Student: Which surface of the target, a bacterial DUF523 domain-containing protein, does this antibody Fv cover? Here are the sequences.

Target: MRYALISSCLIGLNTKYDGTNNLRKEVVERLKNEYILIPICPEQLGGLPTPRNPCEIKDGRVIDITGRDFTDNFYKGAYEALKLASFFGAQIAFLKSKSPSCGCGKIYDGSFSGELVEGNGITAAVFMQNGIKVVCID

Starting binder: VH: EVQLVESGAEVKKPGSSVKVSCKASGGLFRYPENTWVRQAPGQGLEWVGGFIPFDDKRNYAQKFQGRVTITADESTSTAYMELTSLTSEDTAVYYCARDPVVKNIKDSPWGQGTLVTVSS VL: DIQLTQSPSSLSASVGDRVTITCQASQDIRNVLNWYQQKPGKAPNLLIYDASYLHTGVPSRFRGSGSGTDFTFTISSLQPEDIATYYCQQDLGHRVTFGQGTRLEIK

Structure prediction before any mutation:
Amino acid sequence: MRYALISSCLIGLNTKYDGTNNLRKEVVERLKNEYILIPICPEQLGGLPTPRNPCEIKDGRVIDITGRDFTDNFYKGAYEALKLASFFGAQIAFLKSKSPSCGCGKIYDGSFSGELVEGNGITAAVFMQNGIKVVCID
Amino acid sequence: EVQLVESGAEVKKPGSSVKVSCKASGGLFRYPENTWVRQAPGQGLEWVGGFIPFDDKRNYAQKFQGRVTITADESTSTAYMELTSLTSEDTAVYYCARDPVVKNIKDSPWGQGTLVTVSS
Amino acid sequence: DIQLTQSPSSLSASVGDRVTITCQASQDIRNVLNWYQQKPGKAPNLLIYDASYLHTGVPSRFRGSGSGTDFTFTISSLQPEDIATYYCQQDLGHRVTFGQGTRLEIK
């Protein structure tokens, strides 16, 4: 079986910004049959606590709802996660959709209004450019 | 928004070196890749190399390996491309570009281009 | 390194026509394929990234599709300002390749 990365909140770890999770039990059980899953939380790998304020991407910067800039933390976390993928030889990652770190295809537009735009989160984008297939999980 | 301003045109003799600068204003400097692309008169685009300041990672096109060095100074937000052992085949416009990892932003700028002419 | 082959190398079309340009990669590059427009005397401009996403501010008449090795760029209704040379570009693994370009002209 091959290694794959997975957003830790999807397997039930309480690493979401509000201290909860995004457990997707049926999806995770199917993935466990095909992969050895390595949980990651790029926001924590980048030095952010749980809980923390929610963030969105605006104009290439990652800002929280109070206007504080966490772009450095998000990039640090993405590159730490990339090191982990390289260490295990993982070529695929299952990431939580819409996240400013893990989202792919659609992300929030930076207005904290629930509006979506085309685009990828920081970790998803770093993974794609470095040859890791990204599959986003709702 | 991000603007990239390159150094001025240069005329060089064969066997010499050229160092082109690319000063960025605005935006993040550490994370976007500083990419260099050249275009000979009437020809297509040719990648020279790139450099990511954040992780100190450099990649050069095979044909330039050993002749090109790409560096950056974060304190001045300036990237540099130095090409040595010039021949007339190196005559081209040299562009710098800043390729952000997150491409859903407005910033994907290119410099204005630097004409390097190599003639005897 | 990965080779990109564009077709056609040049193209003439009328205003309002649908224009299609293809790009074939020598190996699987997933969706890591971008499309650039270069007008005479100017630096290239990014139009489409990661095969299908429009860069900010790019008109919706431009569209990209494909994955793996076969990619397509389409202008749904050609406008006079679309006269340019178009390049596909891949940057998988931070090693960049451009297609040879497609020169687009108005009849």
């Amino acid at each position: 079986m091959r290694y794959a990365l997975i957003s830790s909140c999807l397997i039930g770890l309480n690493t979401k910004y509000d201290g909860t999770n995004n457990l997707r039990k049926e999806v995770v059980e199917r993935l466990k049959n095909e992969y050895i899953l390595i949980p990651i939380c790029p926001e924590q790998l980048g030095g952010l606590p749980t809980p923390r304020n929610p963030c969105e991407i605006k104009d290439g910067r990652v800002i929280d709802i109070t206007g504080r800039d966490f772009t450095d933390n998000f990039y640090k976390g993405a590159y730490e996660a990339l090191k982990l993928a390289s260490f295990f030889g993982a070529q695929i990652a299952f990431l939580k959709s819409k996240s400013p770190s893990c989202g792919c295809g659609k992300i929030y537009d930076g207005s904290f209004s629930g509006e979506l735009v085309e685009g990828n989160g920081i970790t998803a984008a770093v993974f794609m450019q470095n040859g890791i297939k990204v599959v986003c999980i709702d | 928004e991000v603007q990239l301003v390159e150094s001025g045109a240069e005329v060089k003799k064969p066997g010499s070196s050229v160092k082109v600068s690319c000063k960025a204003s605005g935006g993040l400097f550490r994370y976007p890749e500083n990419t260099w692309v050249r275009q000979a008169p009437g020809q297509g685009l040719e990648w020279v190399g790139g450099f990511i300041p954040f992780d100190d990672k450099r990649n050069y096109a095979q044909k330039f390996q050993g002749r090109v060095t790409i560096t950056a100074d974060e304190s001045t937000s300036t990237a540099y491309m130095e090409l040595t052992s010039l021949t007339s085949e190196d005559t081209a416009v040299y562009y710098c570009a800043r390729d952000p990892v997150v491409k859903n932003i407005k910033d994907s700028p290119w410099g204005q281009g630097t004409l390097v002419t190599v003639s005897s | 390194d990965i080779q990109l082959t564009q077709s056609p190398s040049s193209l003439s079309a009328s205003v309002g026509d649908r224009v299609t340009i293809t790009c074939q990669a020598s190996q699987d590059i997933r969706n890591v394929l971008n499309w650039y427009q270069q007008k005479p005397g100017k630096a290239p401009n990014l139009l489409i990234y990661d095969a299908s996403y429009l860069h900010t501010g790019v008109p919706s008449r431009f569209r990209g599709s494909g994955s793996g090795t076969d990619f397509t760029f389409t202008i749904s209704s050609l406008q006079p300002e679309d006269i340019a040379t178009y390049y596909c570009q891949q940057d998988l693994g931070h090693r960049v390749t451009f297609g040879q370009g497609t020169r687009l002209e108005i009849k």

Tutor: It covers a largely helical patch, with tyrosines and small hydrophobic residues at the center and charges around the rim. The heavy chain (HC) meets target Y75, Y79, I122, A125 and V126, while the light chain (LC) reaches E118, Q129 and N130. Every structure and outcome here is a computer prediction, with nothing measured at the bench. Numbering is sequential along each chain, and residues without an HC or LC label belong to the target.

Student: What does V to W at HC position 101 do?

Tutor: It is predicted to be very harmful, so the starting binder remains our template, the best design so far. In CDR-H3, HC V101 nestles against target Y75, A125 and V126. With tryptophan, the binder cannot be placed reliably, perhaps because the double ring is too large for that space.

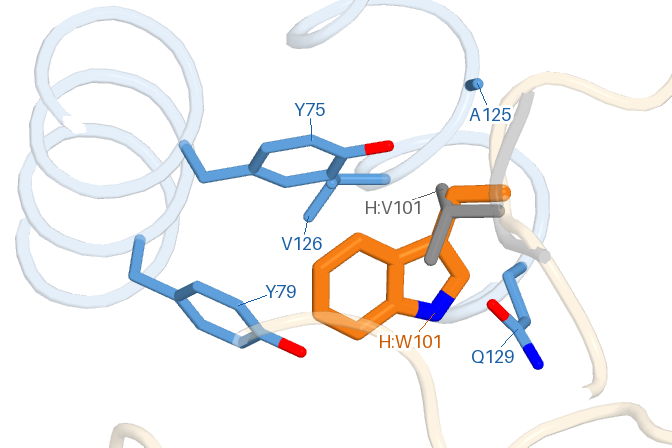
V to W at HC position 101 near Y75, A125 and V126, with the old side chain gray, the new one orange and target residues blue. Throughout, dashed lines are the polar contacts of just the one model drawn; the discussion ignores those that don't recur across predictions.

Student: And Y to R at LC position 53?

Tutor: That outperforms the template in silico and replaces it. The CDR-L2 tyrosine rests against G105 and E118, whereas arginine forms a salt bridge with E118. Pairing opposite charges plausibly helps, although LC R30 loses its contact with K133.

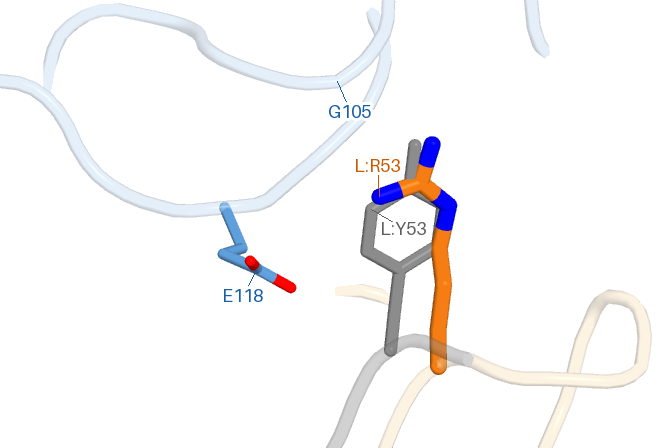
Y to R at LC position 53, beside target G105 and E118.

Student: What about V to L at HC position 102?

Tutor: This substitution is predicted to be helpful and is carried forward. Valine touches only I122, while the longer leucine also reaches I57, probably covering this hydrophobic spot more fully. Nearby, HC N104 gains a hydrogen bond to the E118 backbone, and HC V101 loses touch with V126.

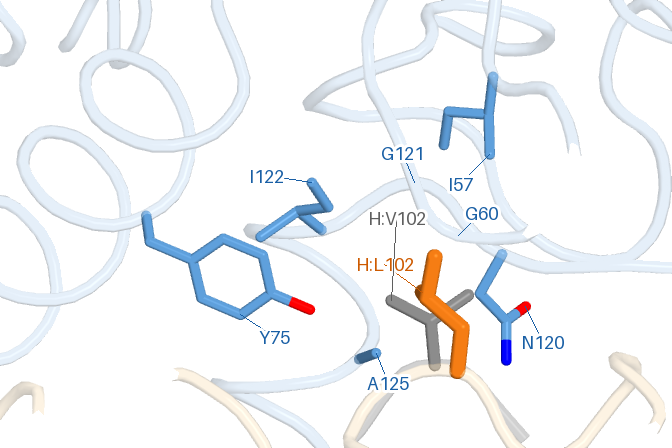
V to L at HC position 102, near target I57, Y75 and I122.

Student: Suppose we combine R to I at HC position 30 with R to F at LC position 53?

Tutor: The design badly underperforms in silico and is dropped. The two arginines form salt bridges with D72 and E118, respectively. Hydrophobic replacements cannot do that, and no dependable binding arrangement emerges. The damage cannot be assigned to either one alone.

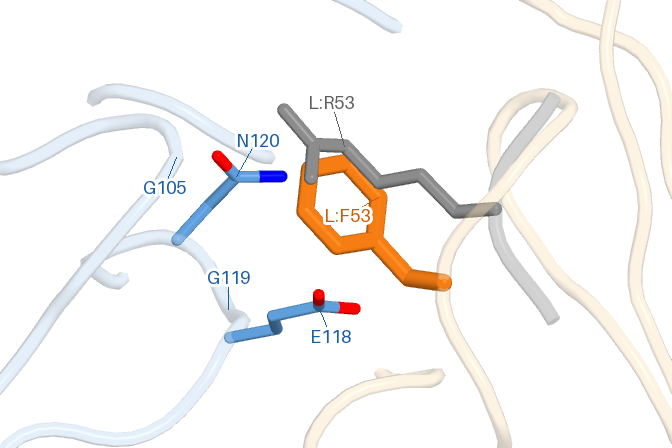
R to F at LC position 53, near target G105 and E118.

Student: How do F to Y at HC position 54 and D to L at HC position 55 fare?

Tutor: Together they outperform the template in silico, and both stay. In CDR-H2, tyrosine keeps phenylalanine's contacts with K76 and Y79, gives up Y75, and adds a hydrogen bond to E80. Leucine lies against Y79, as aspartate does, and extends to K83. Either the new hydrogen bond or a less polar neighbor for Y79 could explain the gain.

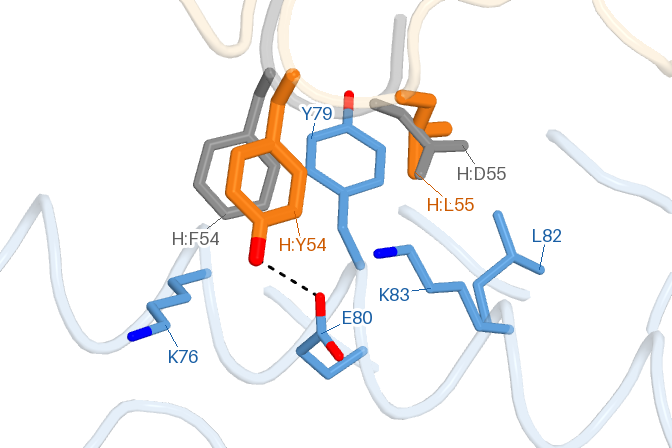
F to Y at HC position 54 and D to L at 55, near target Y79, E80 and K83, with the old binder overlaid on the new pose.

Student: What happens with R to D at position 30, V to E at 101 and N to K at 104, all in HC?

Tutor: The combination is predicted to be severely harmful, and the template stands. No trustworthy pose results. Aspartate would face the like-charged D72, and glutamate would bury a charge in valine's hydrophobic site, so both are suspects. The original HC N104 only grazes E118.

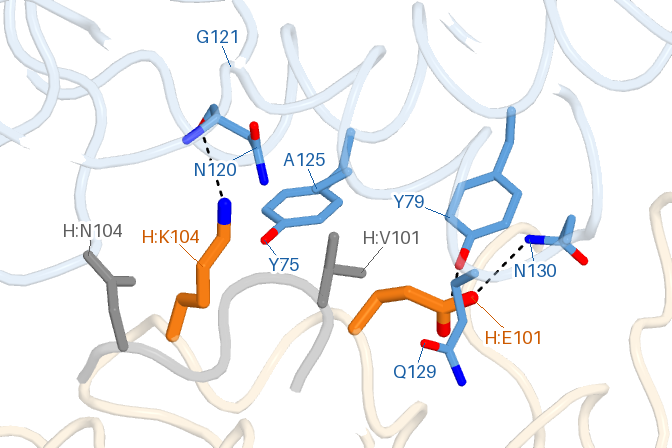
V to E at HC position 101 and N to K at 104, near target Y75, N120 and A125.

Student: And V to I at HC position 101 with L to I at HC position 102?

Tutor: These are predicted to be harmless, but bring no gain and are not kept. HC I101 retains valine's three partners, suggesting room for one more carbon. HC I102 holds I122 but no longer reaches I57.

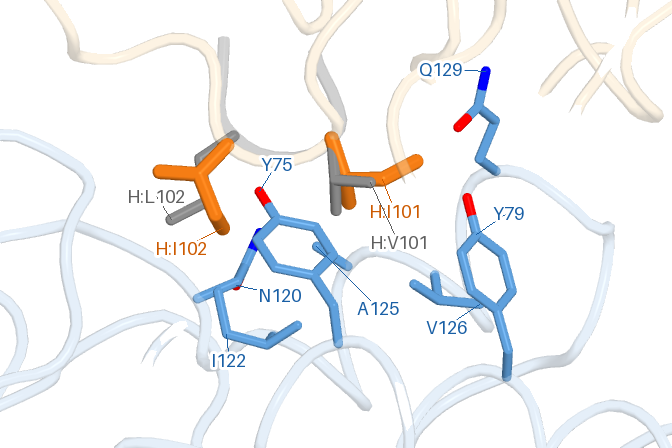
V to I at HC position 101 and L to I at 102, near target Y75, I122 and V126.

Student: What of R to K at position 30, Y to W at 54 and D to P at 99, all in HC?

Tutor: This design underperforms heavily in silico and is set aside. Lysine fails to keep the D72 salt bridge, and HC Y31 loses its hydrogen bond there too. Tryptophan stays against K76 and Y79 but loses E80. Proline gives up a faint contact with Q129 and might distort CDR-H3. Any of these could contribute.

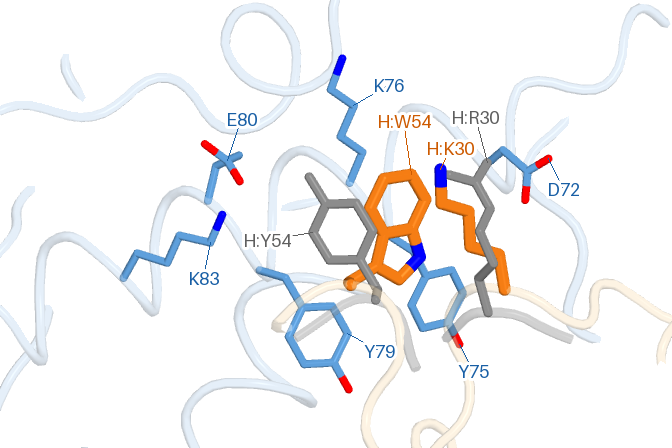
Y to W at HC position 54 and R to K at 30, near target D72, Y79 and E80.

Student: How about R to G at LC position 30?

Tutor: It ties in silico, so the template is unchanged. This CDR-L1 arginine hydrogen-bonds to the G131 backbone and leans on K133, while glycine does neither. The bonds from HC R30 and HC Y31 to D72 also disappear, suggesting that these rim contacts are dispensable.

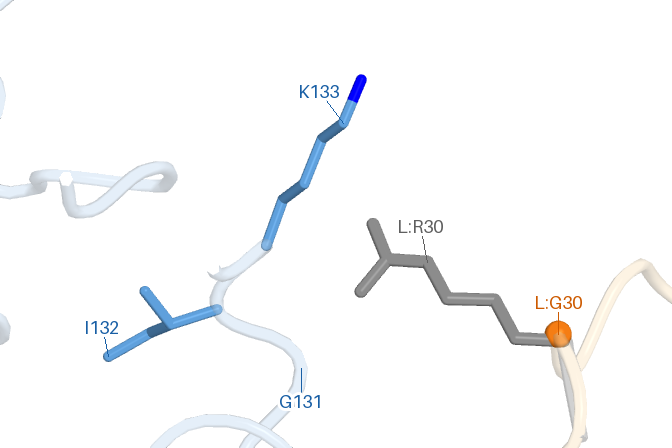
R to G at LC position 30, beside target G131 and K133.

Student: What comes of L to I at HC position 55 plus L to Y at HC position 102?

Tutor: The pair is predicted to be very harmful, and neither is retained. Isoleucine keeps Y79 but loses K83. Tyrosine adds G60, I107 and N120 to leucine's partners, yet HC V101 parts from Y75 and the salt bridges to D72 and E118 break. The ring may win its contacts by displacing its neighbors, though its effect is not isolated.

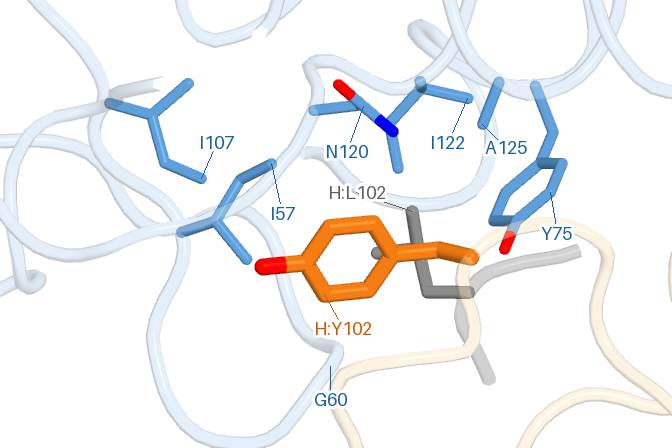
L to Y at HC position 102, among target I57, G60, I107 and I122.

Student: What if we go back from R to Y at LC position 53?

Tutor: The reversal is predicted to be harmless, though without a gain arginine stays. Tyrosine rests on E118 in place of the salt bridge. Arginine's earlier advantage therefore seems to depend on the rest of the interface.

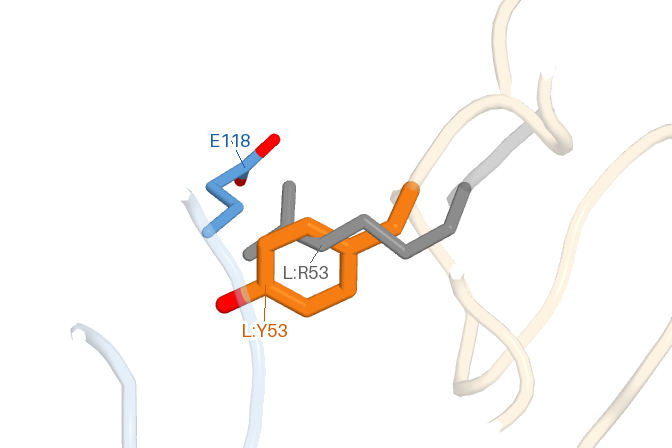
R to Y at LC position 53, beside target E118.

Student: And I to Y at HC position 52?

Tutor: It underperforms by a wide margin in silico and is discarded. Both side chains touch Y79. Elsewhere, HC R30 loses its bridge to D72, and LC H94 settles against N130. The ring may be too bulky, but the contacts do not explain so large a drop.

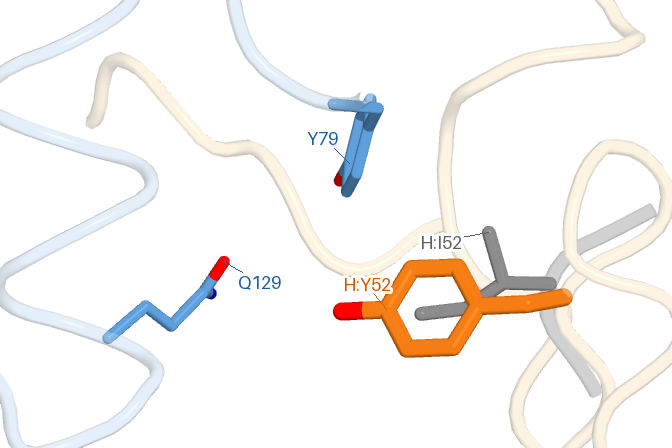
I to Y at HC position 52, near target Y79 and Q129.

Student: How does the binder take Y to E at HC position 31, V to Y at HC position 101 and V to I at LC position 32?

Tutor: That is predicted to be highly harmful, so the template holds. The binder finds no convincing placement. Glutamate removes a ring that lies along D72, Y75, K76 and Y79, and tyrosine may crowd HC position 101, as suspected for tryptophan. LC V32 merely brushes M128, but the three effects cannot be separated.

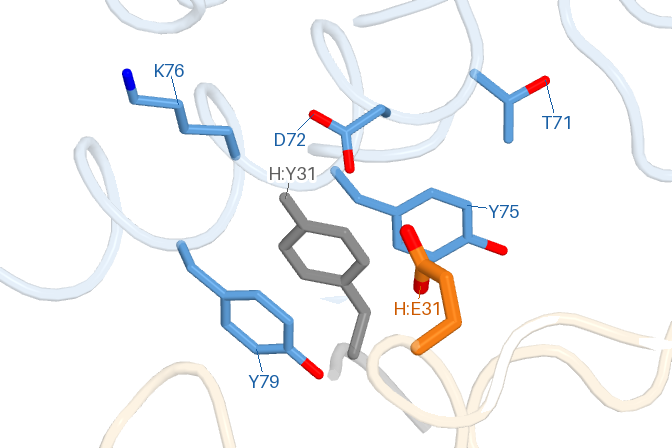
Y to E at HC position 31, near target D72, Y75 and Y79, with the variant overlaid on the earlier pose.

Student: What about N to G at HC position 104, I to S at HC position 105 and R to G at LC position 30?

Tutor: This design outperforms the template in silico and takes its place. HC position 104 trades a glancing contact with E118 for equally light ones with D59 and G60, which HC position 105 now leaves. The LC glycine again lets go of G131 and K133, and the two bonds to D72 vanish. However, the backbones of HC V101 and HC L102 gain hydrogen bonds to Y75. Smaller residues may let CDR-H3 settle closer, since the LC substitution alone makes no difference.

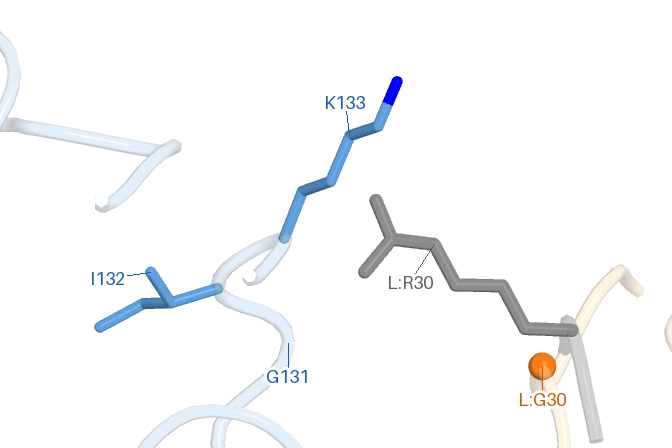
R to G at LC position 30, near target G131, I132 and K133.

Student: And I to L at HC position 52 with D to S at LC position 91?

Tutor: They are predicted to be helpful, and both join the template. Leucine keeps isoleucine's contact with Y79, and HC L55 regains K83. Serine, in CDR-L3, gives up aspartate's hydrogen bond and scarcely reaches Q129, while HC D107 loses a salt bridge to R61. These contacts offer no clear reason for the gain.

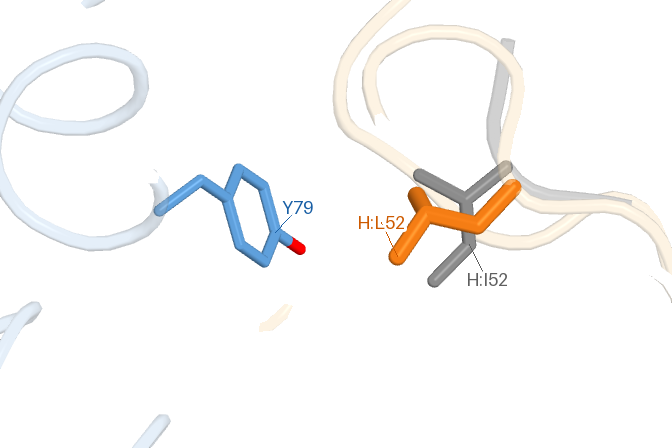
I to L at HC position 52, beside target Y79.

Student: What follows from Y to F at HC position 54, N to D at LC position 31 and R to Y at LC position 53?

Tutor: The design underperforms in silico and is not adopted. The binder shifts, with phenylalanine losing E80 and picking up D72 and Y75, while HC Y31 loses its backbone hydrogen bond to Y79. LC position 31 loses a marginal contact with M128, and LC Y53 lacks arginine's hydrogen bond to the E118 backbone. The missing bonds may help hold the template's orientation.

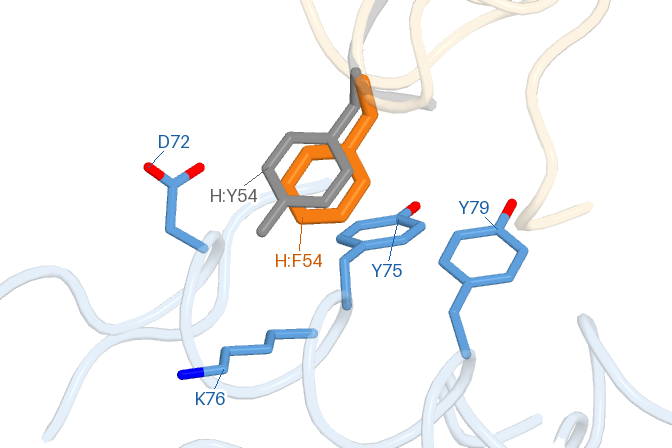
Y to F at HC position 54, near target D72, Y75, K76 and Y79, with the old binder overlaid on the new pose.

Student: Which design is best overall?

Tutor: The current template, which far outperforms the start in silico and has a confidently predicted interface. It carries HC L52, Y54, L55, L102, G104 and S105, with LC G30, R53 and S91.

Final binder: VH: EVQLVESGAEVKKPGSSVKVSCKASGGLFRYPENTWVRQAPGQGLEWVGGFLPYLDKRNYAQKFQGRVTITADESTSTAYMELTSLTSEDTAVYYCARDPVLKGSKDSPWGQGTLVTVSS VL: DIQLTQSPSSLSASVGDRVTITCQASQDIGNVLNWYQQKPGKAPNLLIYDASRLHTGVPSRFRGSGSGTDFTFTISSLQPEDIATYYCQQSLGHRVTFGQGTRLEIK

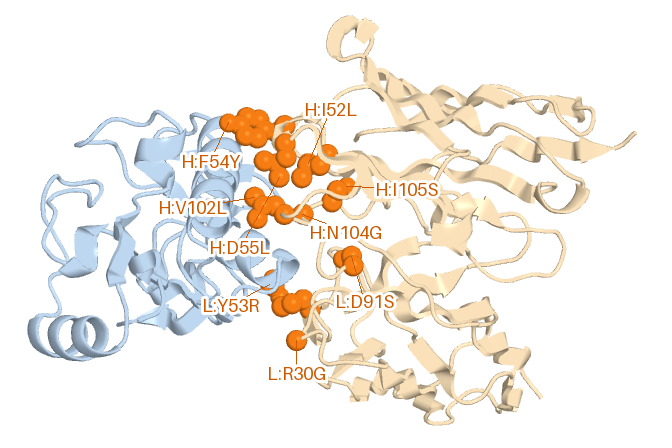
The final complex, with the target pale blue, the binder pale orange and side chains that differ from the start as orange spheres.

Student: So what does this target want from a binder?

Tutor: The predictions favor closely fitted hydrophobic cover around target Y75, Y79 and I122. That means valine or isoleucine at HC position 101, leucines at HC positions 52, 55 and 102, and tyrosines at HC positions 31 and 54, the latter hydrogen-bonding to E80. Small residues at HC positions 104 and 105 accompany backbone bonds to Y75. Several of these preferences rest on combined substitutions.

At the edge, LC G93 and LC H94 hydrogen-bond to Q129 and N130, and LC position 53 meets E118 with arginine or, in some settings, tyrosine. The salt bridge to D72 appears optional. The predictions argue against large rings at HC positions 52 and 101 and, less directly, against a ring at HC position 102 or an acidic residue at HC positions 31 and 101.